A helical protein surface poses a double chemical problem. Its nonpolar side chains reward a partner that shields them from water, while its polar groups give up water willingly only in exchange for hydrogen bonds or opposite charges. Here the surface belongs to a STAS/SEC14 domain-containing protein from Maribacter sp., and the binder is a nanobody. All structures and effects below are model predictions, untested by experiment.

Target sequence: MSIAIKHKVFKDFLRVEFKGKRTPGEELEEGIAAWKQVADMARNTNLNRIMVVSRVKGRLPAESAFNITQSLDIIGWQVDFIIAGVVPDKIAFTNLSIFETIMQNLGYEGKIFEQEGDAKKWLLSI

Starting nanobody: QVQLQESGGGLVQAGGSLRLSCAASGNDSEIKNVGWYRQAPGKEREFVAAILRLGDTLYADSVKGRFTISRDNAKNTVYLQMNSLKPEDTAVYYCASNGPKYWGQGTQVTVSS

Residues are numbered sequentially along each chain, not by an antibody scheme. Each round mutates the reference, meaning the best design so far. At first this is the starting nanobody, which the model cannot place reliably on the target.

Round 1 makes L52W in CDR2, and predicted binding is weaker. Tryptophan offers more nonpolar surface than leucine, but neither design docks convincingly, so contacts cannot explain the loss.

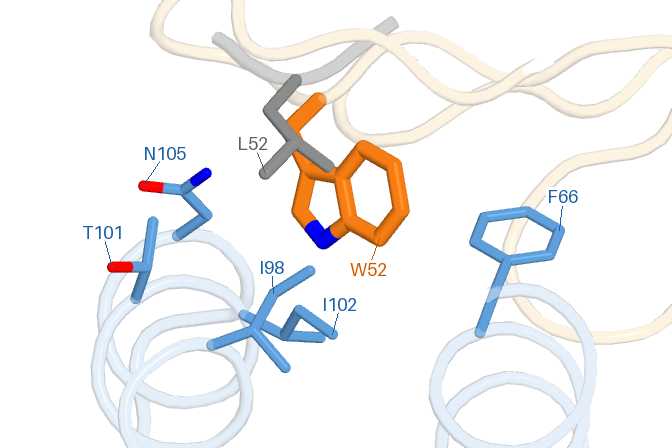
L52W near target F66, I98, T101, I102 and N105, with the old side chain gray, the new one orange and target residues blue. Only one of the repeated predictions is pictured each time, with dashes for its possible hydrogen bonds; a bond that most other predictions lack is treated as absent in the text.

Round 2 tries N33R in CDR1, with a negative predicted effect. A short neutral amide becomes a long cation, and the binding mode remains undefined.

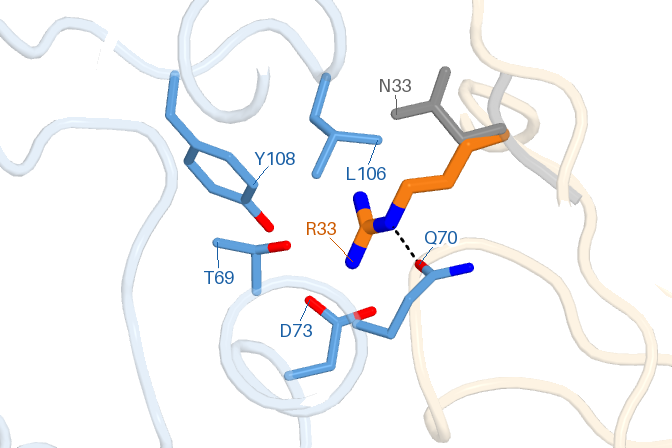
N33R near target T69, Q70, D73, L106 and Y108, with the old binder laid onto the new pose.

With L52G in round 3, the nanobody is predicted to bind worse. Removing this side chain frees the backbone, but it settles the pose no more than enlarging it does.

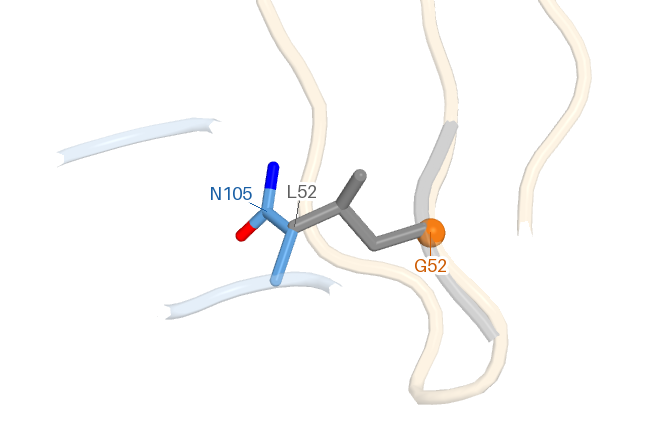
L52G near target N105, with the old binder laid onto the new pose.

Round 4 places N98L in CDR3, and the predicted effect is negative. Trading an amide for a hydrocarbon of similar size still yields no dependable complex, so the starting sequence remains the reference.

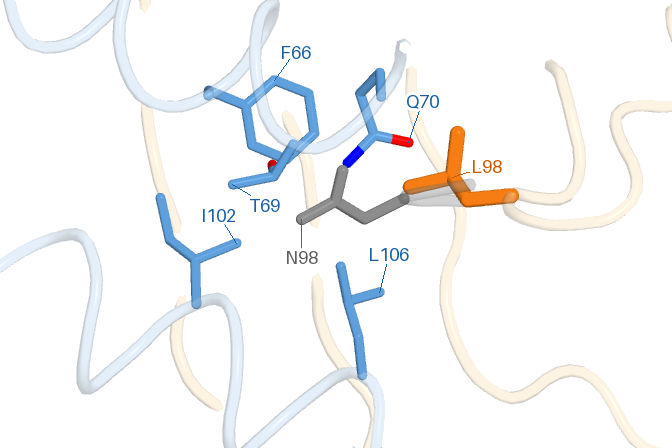
N98L near target F66, T69, Q70, I102 and L106.

Round 5 introduces I31L in CDR1, and predicted binding is stronger. The nanobody now has a defined pose, with CDR2 against target F66, T101, I102 and N105. Yet L31 makes no lasting contact with the target. The effect may be indirect, since moving the side-chain branch away from the backbone can change a loop's preferred shape. I31L is carried forward.

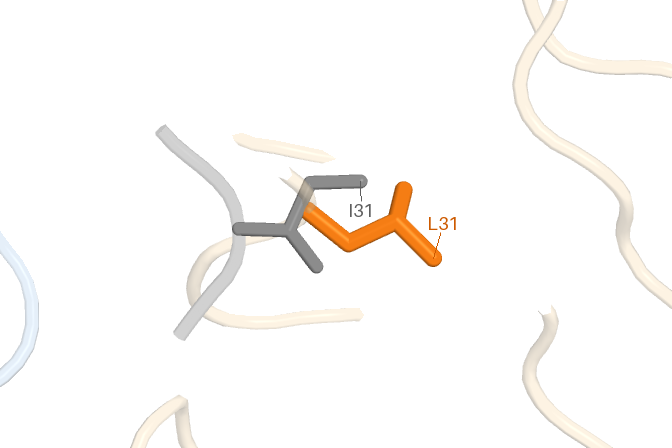
I31L, with no target residue close enough to be drawn.

Round 6 combines L52Q/R53Y/D56S in CDR2, and predicted binding is much weaker. In the reference, L52 rests against target F66, T101, I102 and N105, R53 hydrogen-bonds with target N105, and D56 grazes target T101. The variant has no reliable pose. A polar glutamine may suit that largely nonpolar patch poorly, but the three mutations cannot be separated.

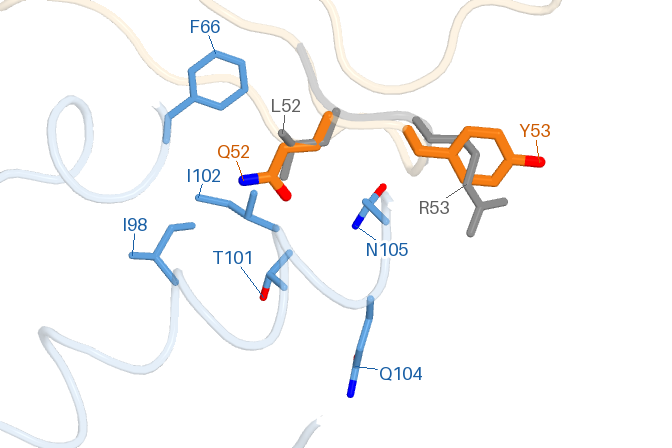
L52Q/R53Y near target F66, T101, I102 and N105, with the variant laid onto the earlier pose.

In round 7, L54D in CDR2 has a negative predicted effect. L54 lies against target N105 and hydrogen-bonds to it through the backbone, whereas aspartate only brushes N105 and T101. The damage spreads: binder N33 loses its bond to the backbone of target I102 and its contact with L106, and binder L52 parts from N105. A carboxylate with no positive partner may disturb the seating of the loop.

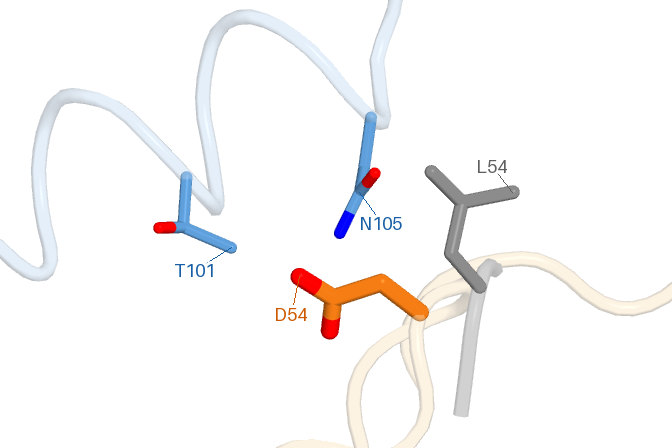
L54D near target T101 and N105.

Round 8 tests A50I in CDR2, which is predicted to bind far worse. The methyl group of A50 touches target F66, and with isoleucine the pose becomes uncertain. Both residues are nonpolar, so crowding of the ring is the likely cause.

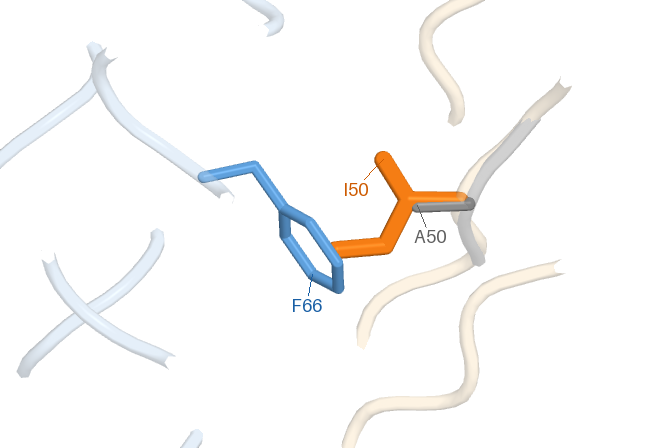
A50I near target F66, with the variant laid onto the earlier pose.

G35L in CDR1 follows in round 9, and the predicted effect is strongly negative. G35 just reaches target F66, and the leucine variant no longer docks reliably. The absence of a side chain here may leave room that the ring needs.

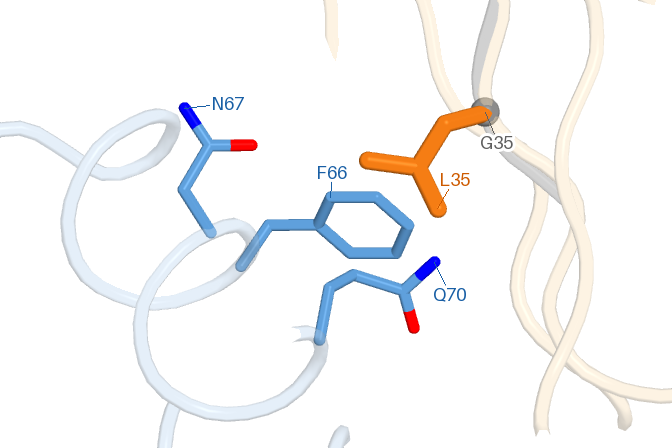
G35L near target F66, N67 and Q70, with the variant laid onto the earlier pose.

Round 10 makes L54G, and predicted binding is essentially unchanged. Glycine keeps only a faint contact with target N105. Binder L52 loses its packing on that residue, R53 loses a backbone bond to it, and N33 leaves target L106. In exchange, binder N33 bonds to N105, the backbone of S97 bonds to target Q70, and N98 meets target F66. Leucine thus seems dispensable, which suggests that L54D suffers from what aspartate adds. The reference keeps L54.

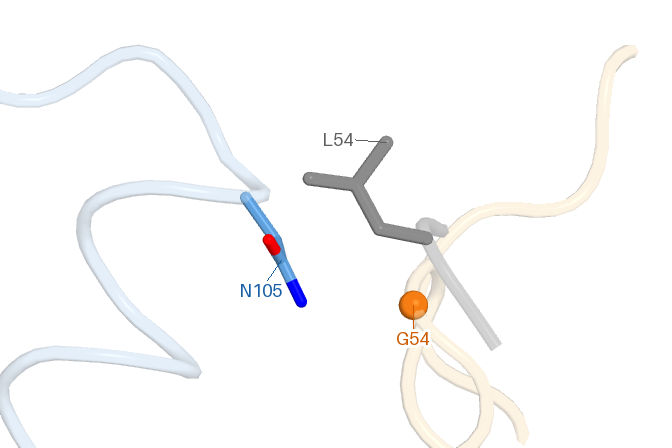
L54G near target N105.

With G35S/L52F/D56S in round 11, predicted binding falls sharply. The reference residues at these positions all touch the target's patch around F66 and T101, and the variant cannot be placed with confidence. Serine might crowd F66, but this combination says little about any one mutation, including the aromatic ring at 52.

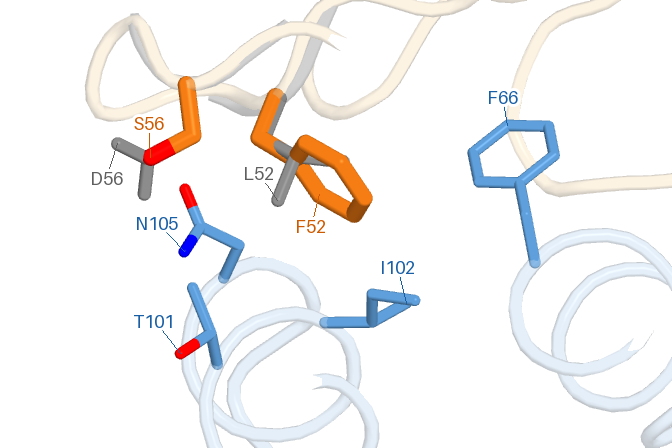
L52F/D56S near target F66, T101, I102 and N105, with the variant laid onto the earlier pose.

Round 12 joins K32L/N33S in CDR1 with K101R in CDR3, for a large negative predicted effect. Binder K32 and K101 only skim target L106 and D73, respectively, while N33 contacts F66 and L106 and bonds to the backbone of I102. No clear pose survives. Serine may be too short to replace that amide, though it is not tested alone.

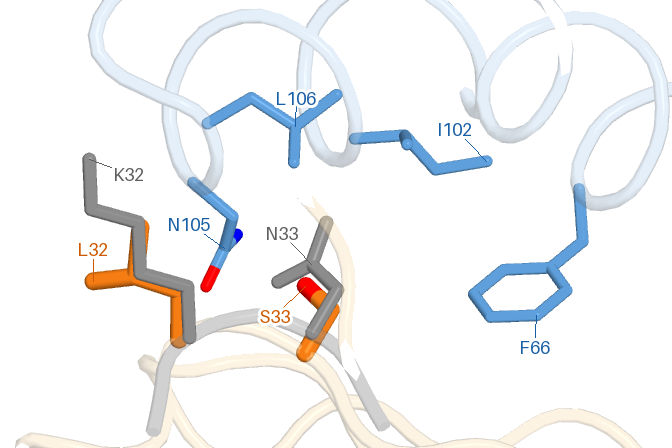
K32L/N33S near target F66, I102, N105 and L106.

Round 13 brings L54D together with S97L/G99A in CDR3, and the design is predicted to bind much worse. In the reference, L54 engages target N105, S97 grazes target Q70, and G99 has no stable partner. The pose is now unresolved. Since L54D alone costs less, the CDR3 mutations probably add to the harm.

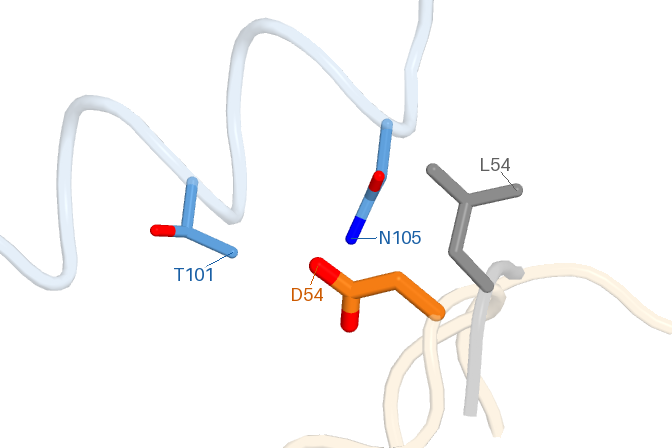
L54D near target T101 and N105.

Round 14 tries L52Y, and predicted binding is much stronger. Tyrosine keeps leucine's contacts with target F66 and I102, gives up T101 and N105, and both touches and hydrogen-bonds to T69. The pose shifts: framework residue F47 meets target A62, and binder D56 lies against target I102 and bonds to N105. Binder N33 loses its hold on I102 and L106, and binder Y37 its bond to target N67.

A ring tipped with a hydroxyl plausibly suits a nonpolar patch edged by threonine. Bulk alone seems insufficient given L52W, although that mutation is tested without I31L. L52Y joins the reference.

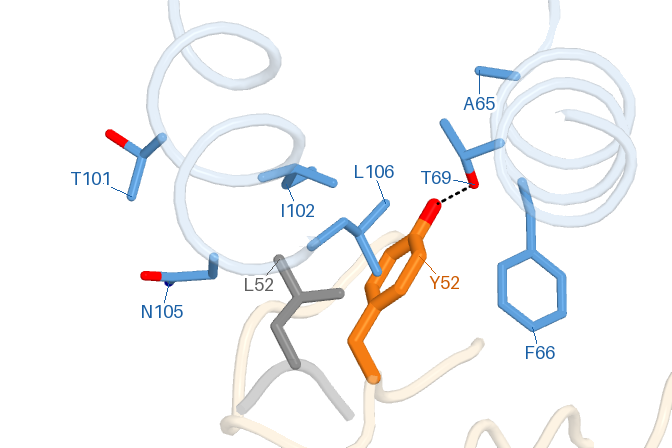
L52Y near target F66, T69, T101, I102, N105 and L106.

Round 15 makes A50M/D56N/Y59F, and the predicted effect is strongly negative. In the reference, A50 contacts target F66, D56 engages I102 and N105, and Y59 lightly touches A62. The variant has no trustworthy pose. Crowding by methionine would agree with A50I, but the lost charge or hydroxyl may also matter.

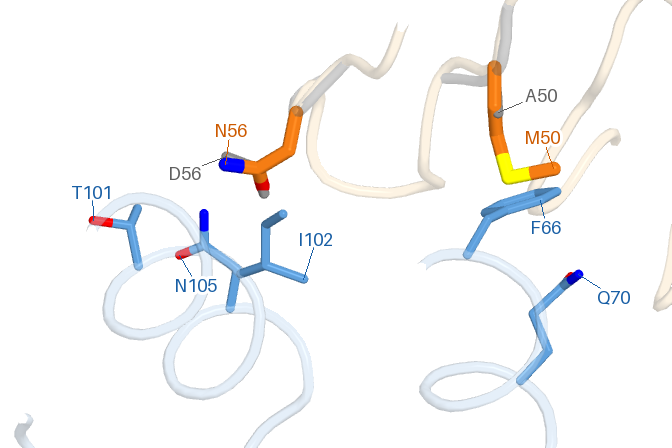
A50M/D56N near target F66, Q70, I102 and N105, with the variant laid onto the earlier pose.

Round 16 rewrites part of CDR3 with G99K/P100N/K101R, and the nanobody is predicted to bind better. Where G99 merely grazes target Q70, K99 lies along it, bonds to its backbone and forms a salt bridge with target D73. N100 brushes target N67, where proline has no steady partner, and binder position 101 stays unengaged. The lysine offers the most visible explanation, but the gain belongs to the set, and all three are carried forward.

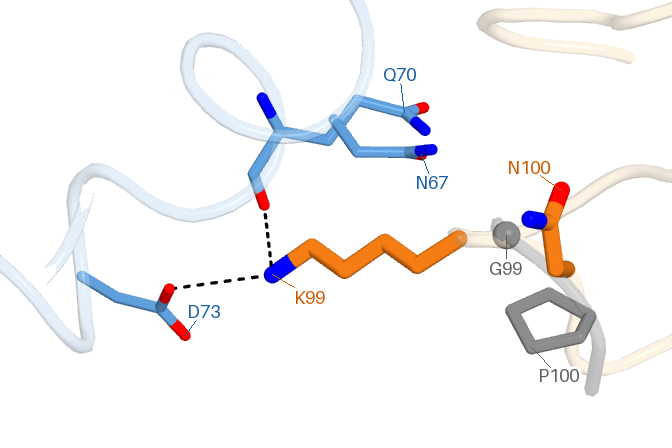
G99K/P100N near target N67, Q70 and D73.

In round 17, K99R makes predicted binding weaker. Arginine keeps the packing and backbone bond with target Q70 and the salt bridge with D73, so the contacts do not explain the difference. Its broader, flat head may fit less comfortably.

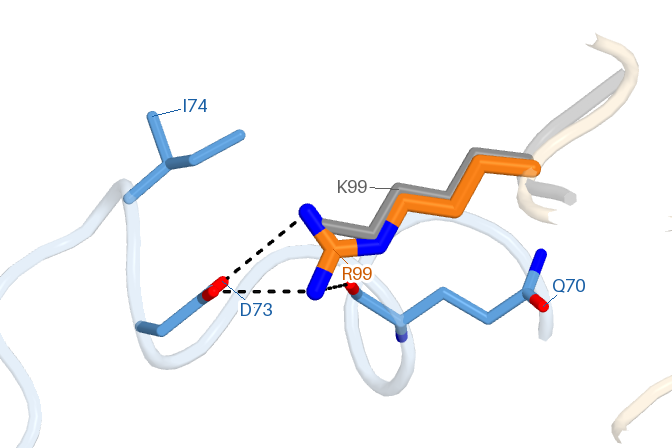
K99R near target Q70, D73 and I74.

Round 18 tests Y52R, which is predicted to bind far worse. Y52 covers target F66, T69, I102 and L106 and bonds to T69. Arginine appears in a different pose, touching target Q70, L106 and Y108, bonding to Y108 and the Q70 backbone, and pairing with D73. These polar contacts apparently cannot repay its departure from F66 and I102.

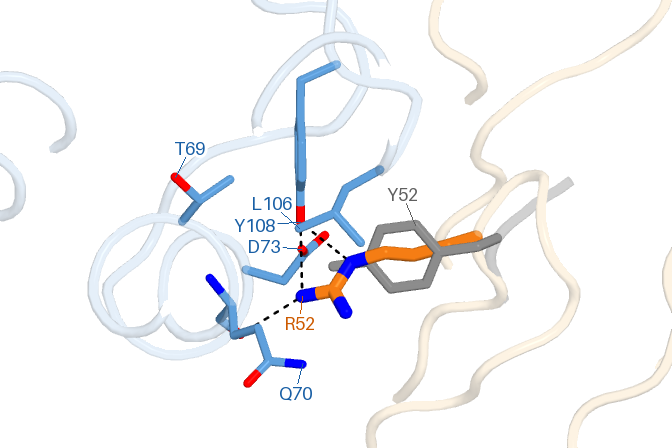
Y52R near target T69, Q70, D73, L106 and Y108, with the old binder laid onto the new pose.

The best design overall comes from round 16 and carries I31L/L52Y/G99K/P100N/K101R. It is predicted to bind far better than the start, through a confidently modelled interface.

Final nanobody: QVQLQESGGGLVQAGGSLRLSCAASGNDSELKNVGWYRQAPGKEREFVAAIYRLGDTLYADSVKGRFTISRDNAKNTVYLQMNSLKPEDTAVYYCASNKNRYWGQGTQVTVSS

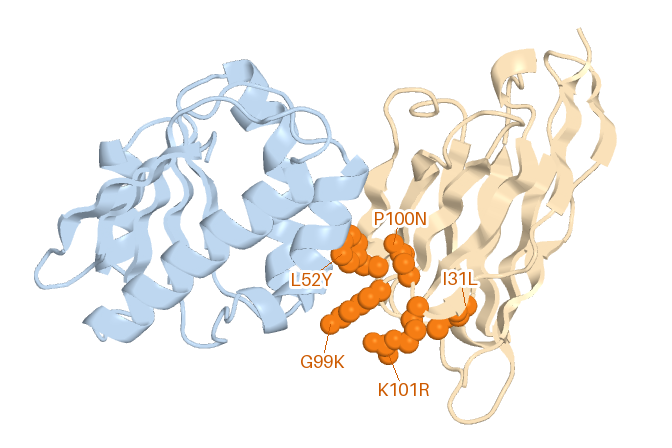
The whole final complex, with the target pale blue, the binder pale orange and side chains that differ from the start as orange spheres.

On this target, the predictions favor nonpolar cover for F66 and I102, surrounded by matched polar contacts. Tyrosine at binder position 52 supplies both, through its ring and its bond to target T69. Binder L58, never varied, extends the cover over target I98 and F99, and F47 meets target A62 and E63. Small residues at binder positions 35 and 50 appear to leave room for F66, while leucine at 31 helps without a steady contact.

At the rim, the modelled interface pairs binder N33 with target Q70, D56 with N105, and K99 with Q70 and D73, with lysine preferred to arginine. Framework D61 forms a salt bridge with target R59, although binder K64 puts a like charge nearby. The predictions argue against bulk at binder positions 35 and 50, aspartate at 54, and arginine in place of the tyrosine at 52.